Client: Which residue stands out at this site?

Consultant: A phenylalanine near the start of a target helix, whose ring offers a broad nonpolar surface. The target is an anti-sigma factor antagonist from Candidatus Glassbacteria, possibly just one domain of it.

Client: My target sequence is: MTITTHEIDDIAVAEVKGQINFQNTQTLKDLFCELEAKNHKAIVVDLKETEYIDGFGLSVLVNISRNVYKGGGRLSLTSLNRELQRIFSKTKLDRWFDIYETQEEACRSLLKNRSKAAKTA

My starting binder, a 65-residue minibinder, is: PLSPLEALEARLDRFFEMKDEFLEEARRRGAKDPRTIEEFYRKDPEFARKLRRMNEDFFEEVDNQ

Consultant: That phenylalanine is target F56, which the binder meets with its first and third helices. Every structure and binding effect here is a computed estimate, presumably reasonable but never measured. We compare each step with the parent, meaning the best design so far.

Client: P34A in the binder's second helix: keep or toss, binding-wise?

Consultant: Either; predicted binding is about the same. P34 rests against target Q26, while alanine makes no lasting contact, so that touch seems dispensable. The starting design remains the parent.

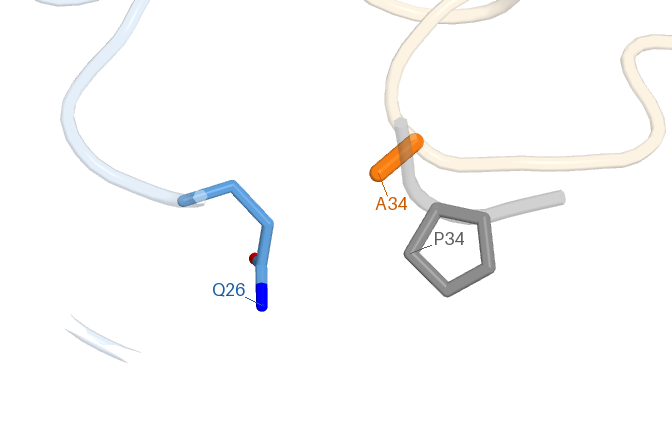
P34A beside target Q26, with the old side chain gray, the new one orange and target residues blue. In every panel, a dashed line is a polar contact in that particular model; the description keeps to bonds found in a majority of the models.

Client: Suppose someone swaps in L5T, in the first helix. Is that an upgrade?

Consultant: No, more of a wash in the prediction. L5 lies against target W96, which the shorter threonine only grazes. Elsewhere, binder K19 comes near the like-charged target K29. This parent appears to tolerate a looser contact at W96, and we stay with leucine.

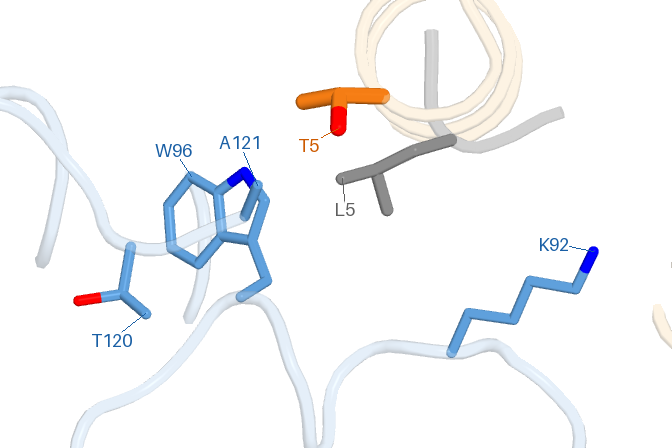
L5T with target K92 and W96.

Client: Does the L8M variant hold onto the target as well as before?

Consultant: Yes, and it is predicted to hold better. In the first helix, L8 touches target L93, whereas methionine meets T91. Binder P4 and L5 also gain contact with target K92, and binder K19 with target V60. The flexible, unbranched side chain may let the helix settle more closely. L8M joins the parent.

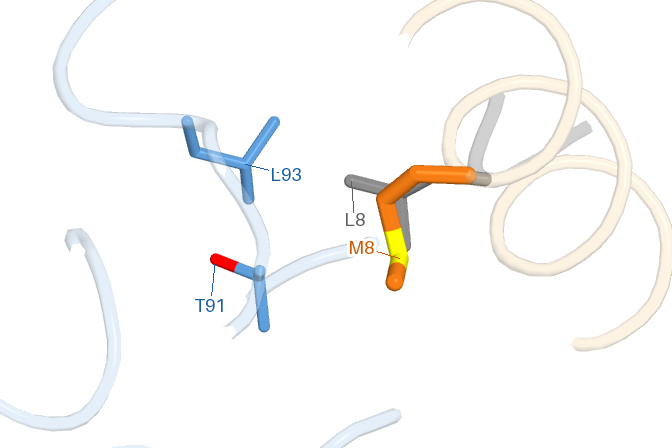
L8M with target T91 and L93.

Client: Evaluate the effect of F15I on affinity.

Consultant: Predicted affinity increases. F15, midway along the first helix, covers target G55 and F56; isoleucine stays on F56 and trades G55 for S59. A compact aliphatic group plausibly fits beside the target's ring more easily than another ring does. The parent now carries L8M and F15I.

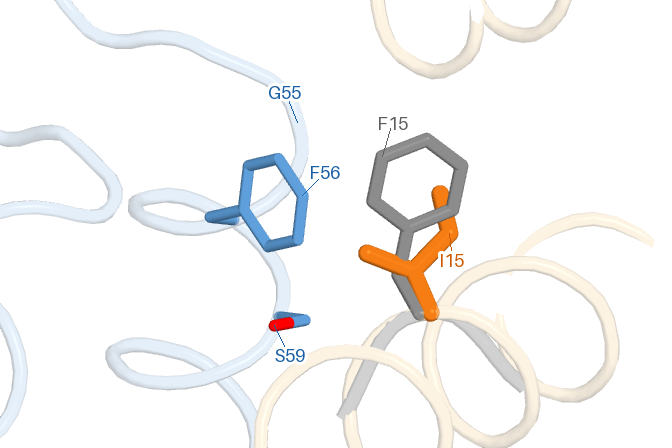
F15I with target G55, F56 and S59.

Client: Does L23E help or hurt?

Consultant: It hurts predicted binding. L23, farther along the first helix, leans on target F22. Glutamate leaves that ring and only brushes target T25 and Q26, so a nonpolar contact probably goes uncompensated. Leucine stays.

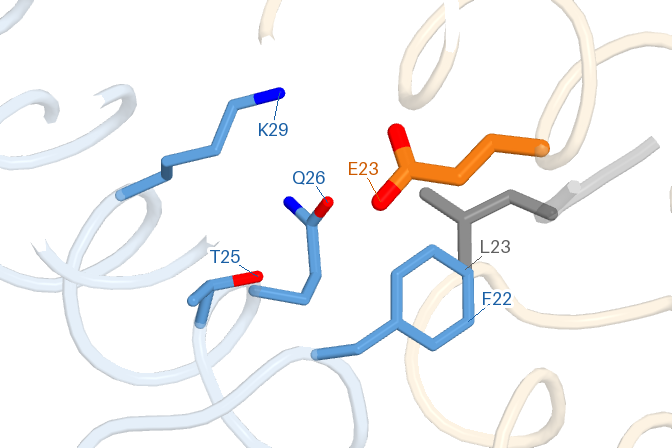
L23E with target F22, T25, Q26 and K29.

Client: Keep or toss L12I?

Consultant: Toss; predicted binding worsens sharply. L12 sits in the first helix among target L58, S59 and L93. With isoleucine, no reliable bound arrangement emerges, so I have no new contacts to describe. The two are isomers, but isoleucine branches next to the backbone, which suggests that this spot is particular about shape.

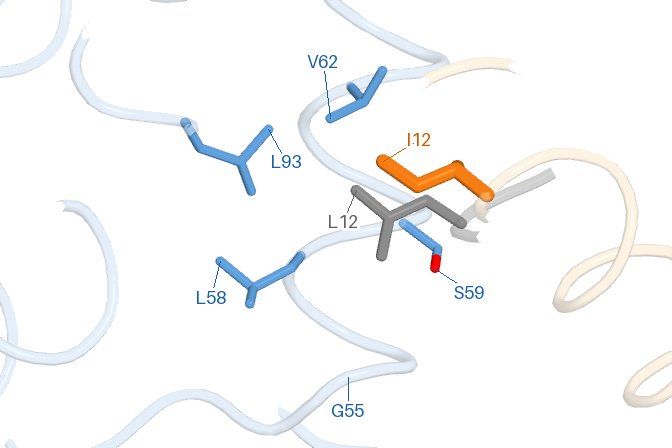
L12I with target G55, L58, S59, V62 and L93.

Client: Would I15L be an upgrade?

Consultant: No, the modelled binding is about level. Leucine keeps target F56 and exchanges S59 for G55. Binder F22 loses touch with F56, and binder N55 loses its hydrogen bond and packing with target D54, with little net effect. Either aliphatic side chain seems to suit this position, and the parent retains isoleucine.

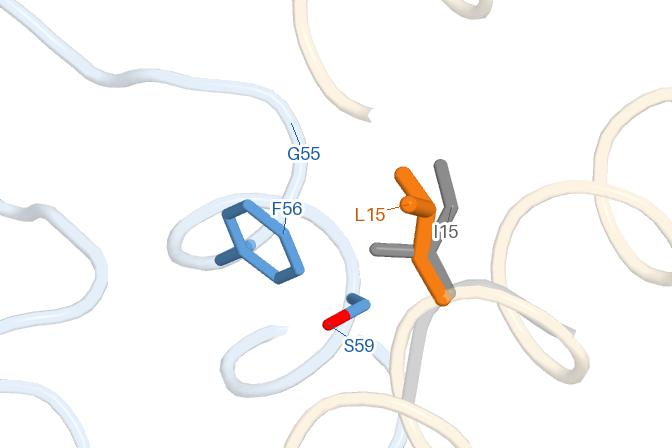
I15L with target G55, F56 and S59.

Client: With M54W, does the binder hold on as well?

Consultant: No, it is expected to hold far less well. M54 reaches from the third helix to target F56, and the tryptophan variant has no dependable docked structure. A rigid double ring may be too large for a space shared with the other binder residues around F56. We retain methionine.

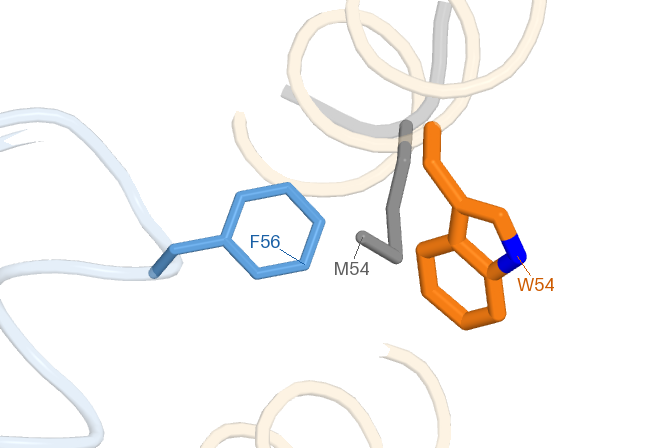
M54W beside target F56.

Client: How does M8R affect affinity?

Consultant: Computed affinity falls steeply. Methionine lies against target T91; arginine hydrogen-bonds to that residue's backbone and touches target K92. Binder L12 gains target V62 and binder F59 gains T91, but P4 and L5 lose K92, and binder F16 loses target S59. A positive charge beside that lysine may disturb the helix more than the hydrogen bond repays. M8 stays.

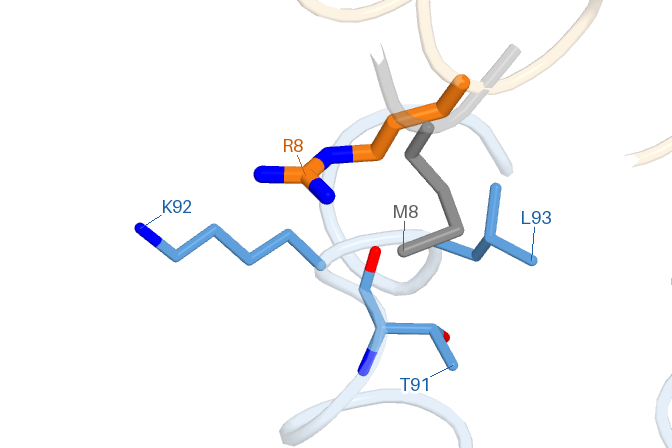
M8R with target T91, K92 and L93.

Client: Does L12Y help or hurt?

Consultant: It hurts badly in the prediction. Leucine's fit against target L58, S59 and L93 gives way to a complex that cannot be modelled with confidence. Tyrosine is bulkier and has a polar tip. Together with L12I, this suggests a snug pocket that needs both leucine's size and its shape, so L12 remains.

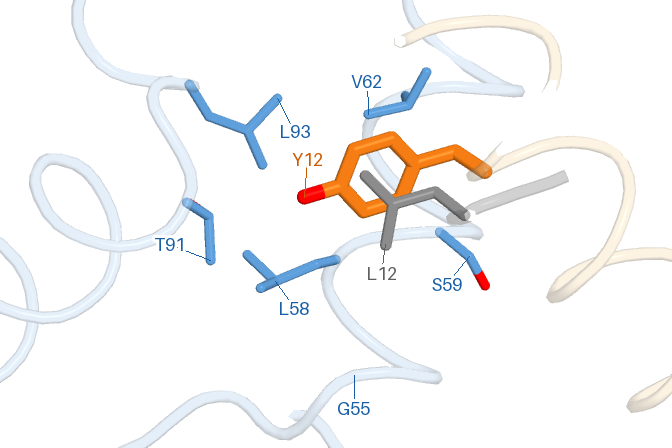
L12Y with target G55, L58, S59, V62, T91 and L93.

Client: F22H on the binder: keep or toss?

Consultant: Toss; predicted binding is much weaker. Binder F22, in the first helix, nestles against target F22 and F56, while histidine keeps no stable contact. Binder K19 gains a hydrogen bond to target T25 but loses V60, and binder N55 loses its hydrogen bond to target D54. A smaller, more polar ring is probably a poor partner for this aromatic cluster.

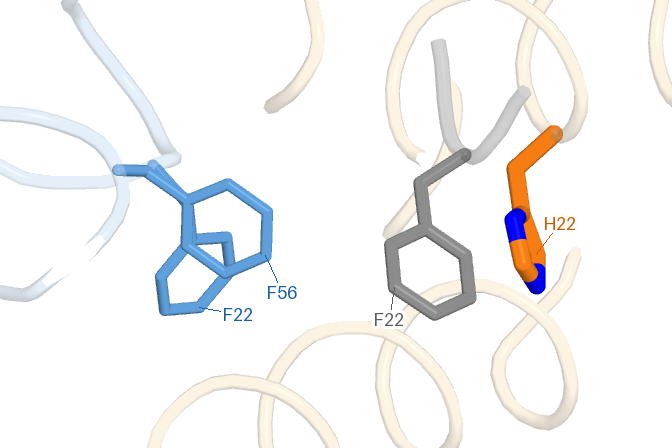
Binder F22H with target F22 and F56.

Client: Suppose we put in Y41D. An upgrade?

Consultant: No, a large predicted downgrade. Y41, in the second helix, rests on target Q23, and with aspartate the binder finds no trustworthy placement. That contact alone hardly explains so large a drop; the ring may also support the binder's own fold. Tyrosine stays.

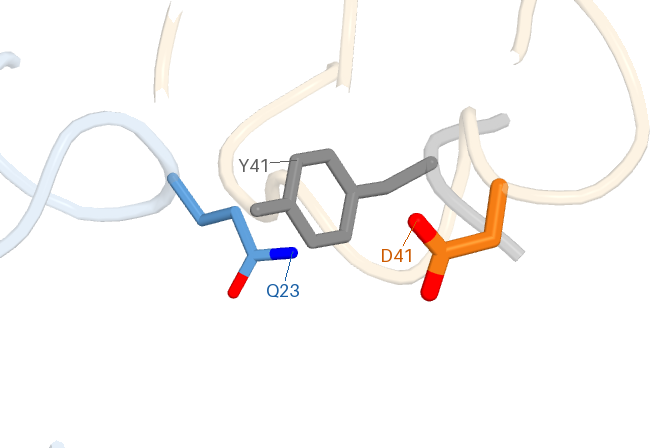
The Y41D variant laid onto the parent's pose, beside target Q23.

Client: Does the F59I variant hold on as well as its parent?

Consultant: No, its predicted hold is far poorer. F59 extends from the third helix to target D54, L58 and I87. Isoleucine leaves the binding arrangement uncertain. It is just as nonpolar in character, so its shorter reach or its branch near the backbone may be the trouble. We keep F59.

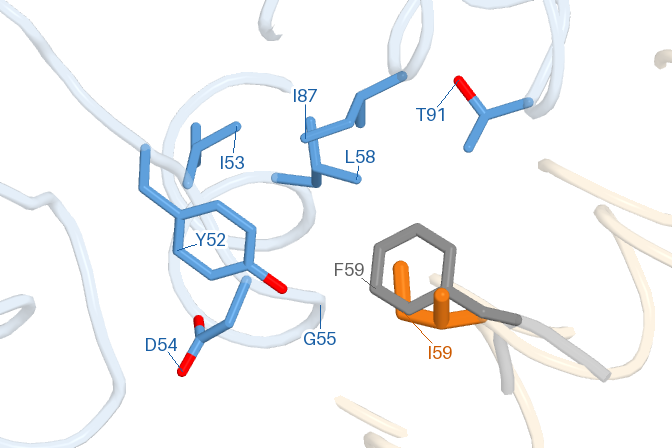
F59I with target D54, L58, I87 and their neighbors.

Client: Evaluate K19E for affinity.

Consultant: Predicted affinity decreases. K19, in the first helix, lies along target F22, T25, F56 and V60. Glutamate keeps both rings, hydrogen-bonds to T25 and forms a salt bridge with target K29, while binder L12 gains target V62. However, the V60 contact is gone. A long side chain covering this patch seems to matter more than pairing charges, and K19E is dropped.

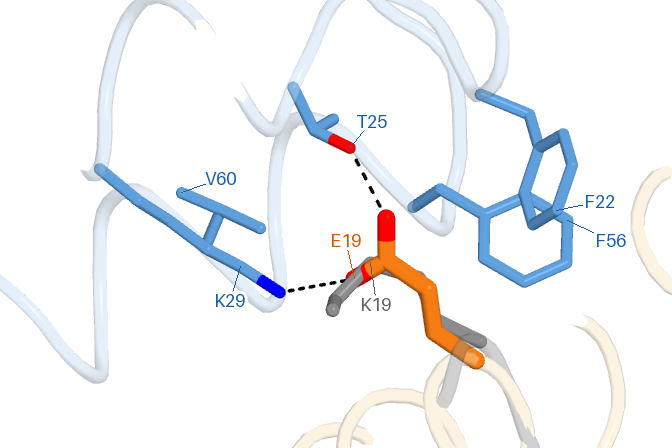
K19E with target F22, T25, K29, F56 and V60.

Client: F58A: help or hurt?

Consultant: It hurts, and the predicted loss is large. F58, in the third helix, spans target G55, L58 and T91. The alanine variant has no convincing bound position. Glycine's lack of a side chain leaves room that a ring can fill, and a methyl group probably leaves a hollow there. F58 stays.

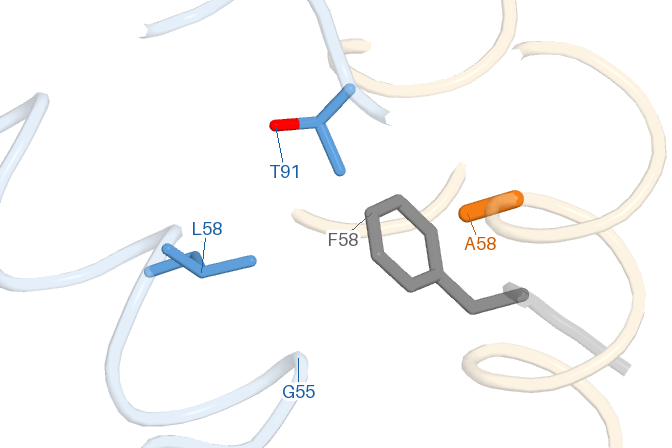
The F58A variant laid onto the parent's pose, with target G55, L58 and T91.

Client: And F59M, keep or toss?

Consultant: Either; predicted binding hardly changes. Methionine retains target D54 but lets go of L58 and I87. Binder E38 gains a hydrogen bond to target Q23, and binder Q65 touches target K90 and hydrogen-bonds to it through its own backbone. Meanwhile binder K19 loses target V60, and binder F22 and M54 lose target F56. These shifts may offset each other. Since methionine is tolerated and isoleucine is not, length or branching seems more important than aromaticity. The parent keeps phenylalanine.

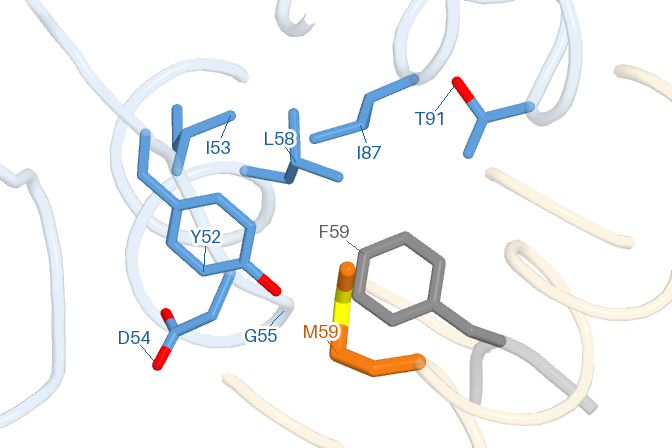
F59M with target D54, L58, I87 and their neighbors.

Client: Would swapping in L5S be an upgrade?

Consultant: No, the prediction is a severe downgrade. In this parent L5 touches both target K92 and W96, and serine holds neither. Binder E9 gains packing on target R66, while binder F22 loses target F56. Threonine's extra methyl group may explain why L5T is tolerated, but that step uses a parent whose L5 does not touch K92, so the comparison is imperfect. Leucine stays.

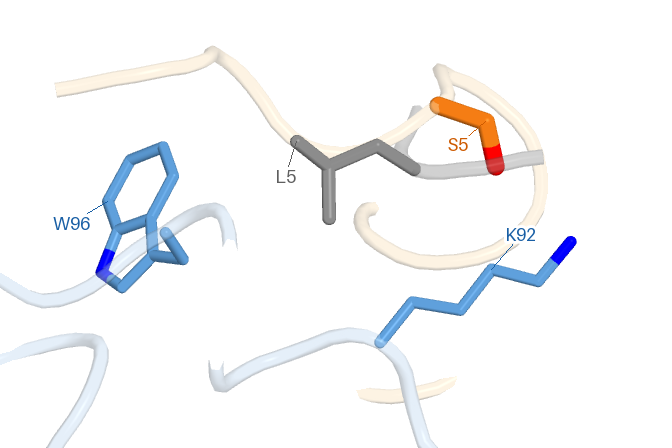
L5S with target K92 and W96.

Client: Does the K19R variant hold on as well as before?

Consultant: Yes, and even better, as modelled. Arginine preserves lysine's contacts with target F22, T25, F56 and V60, and adds hydrogen bonds to T25 and Q26. Its long stem covers the nonpolar patch while its tip reaches polar partners, which apparently outweighs sitting near the positive target K29. This fits the K19E result, where the salt bridge does not bring an improvement. K19R is carried forward.

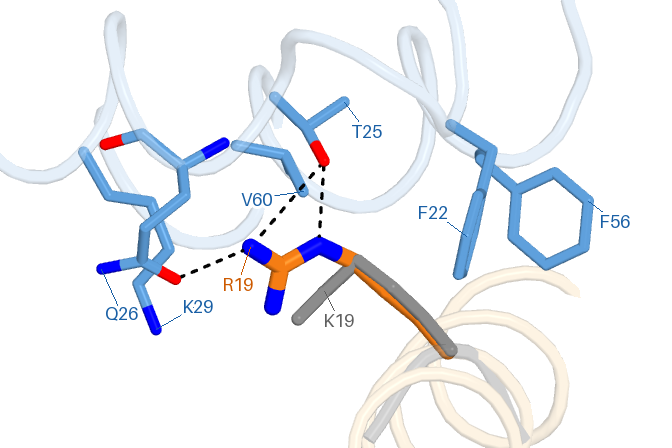
K19R with target F22, T25, Q26, K29, F56 and V60.

Client: Which design comes out best overall?

Consultant: The one combining L8M, F15I and K19R. It is predicted to bind far better than the start, and its interface is modelled with confidence.

Its sequence is: PLSPLEAMEARLDRIFEMRDEFLEEARRRGAKDPRTIEEFYRKDPEFARKLRRMNEDFFEEVDNQ

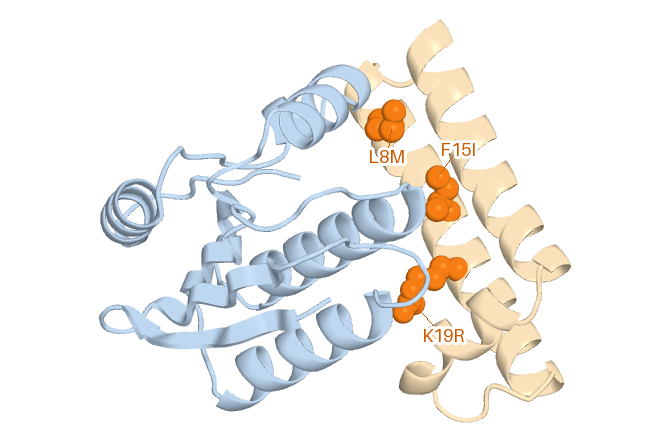
The whole final complex, with the target pale blue, the binder pale orange and the side chains that differ from the start as orange spheres.

Client: So what does this target want from a binder?

Consultant: The predictions favor a closely fitted nonpolar surface around target F56 and F22, continuing toward L58, T91 and L93. In the binder's first helix, that means leucine at 5, 12 and 23, methionine at 8, isoleucine or leucine at 15, and phenylalanine at 22. At 19 they favor arginine, which combines reach with hydrogen bonding. They also favor keeping Y41 in the second helix, and M54, F58 and either phenylalanine or methionine at 59 in the third. P34 appears to matter little.

Around the edge, binder E9 and D13 form salt bridges with target R66, and binder D63 with target K90, although no step tests their worth.

The predictions argue against extra bulk at 12 or 54, branching next to the backbone at 12 or 59, and much smaller side chains at 5, 41 or 58. They also disfavor histidine at 22, arginine at 8 and glutamate at 19 or 23. At this site, a new hydrogen bond or salt bridge is expected to pay off when the surrounding nonpolar contacts are preserved.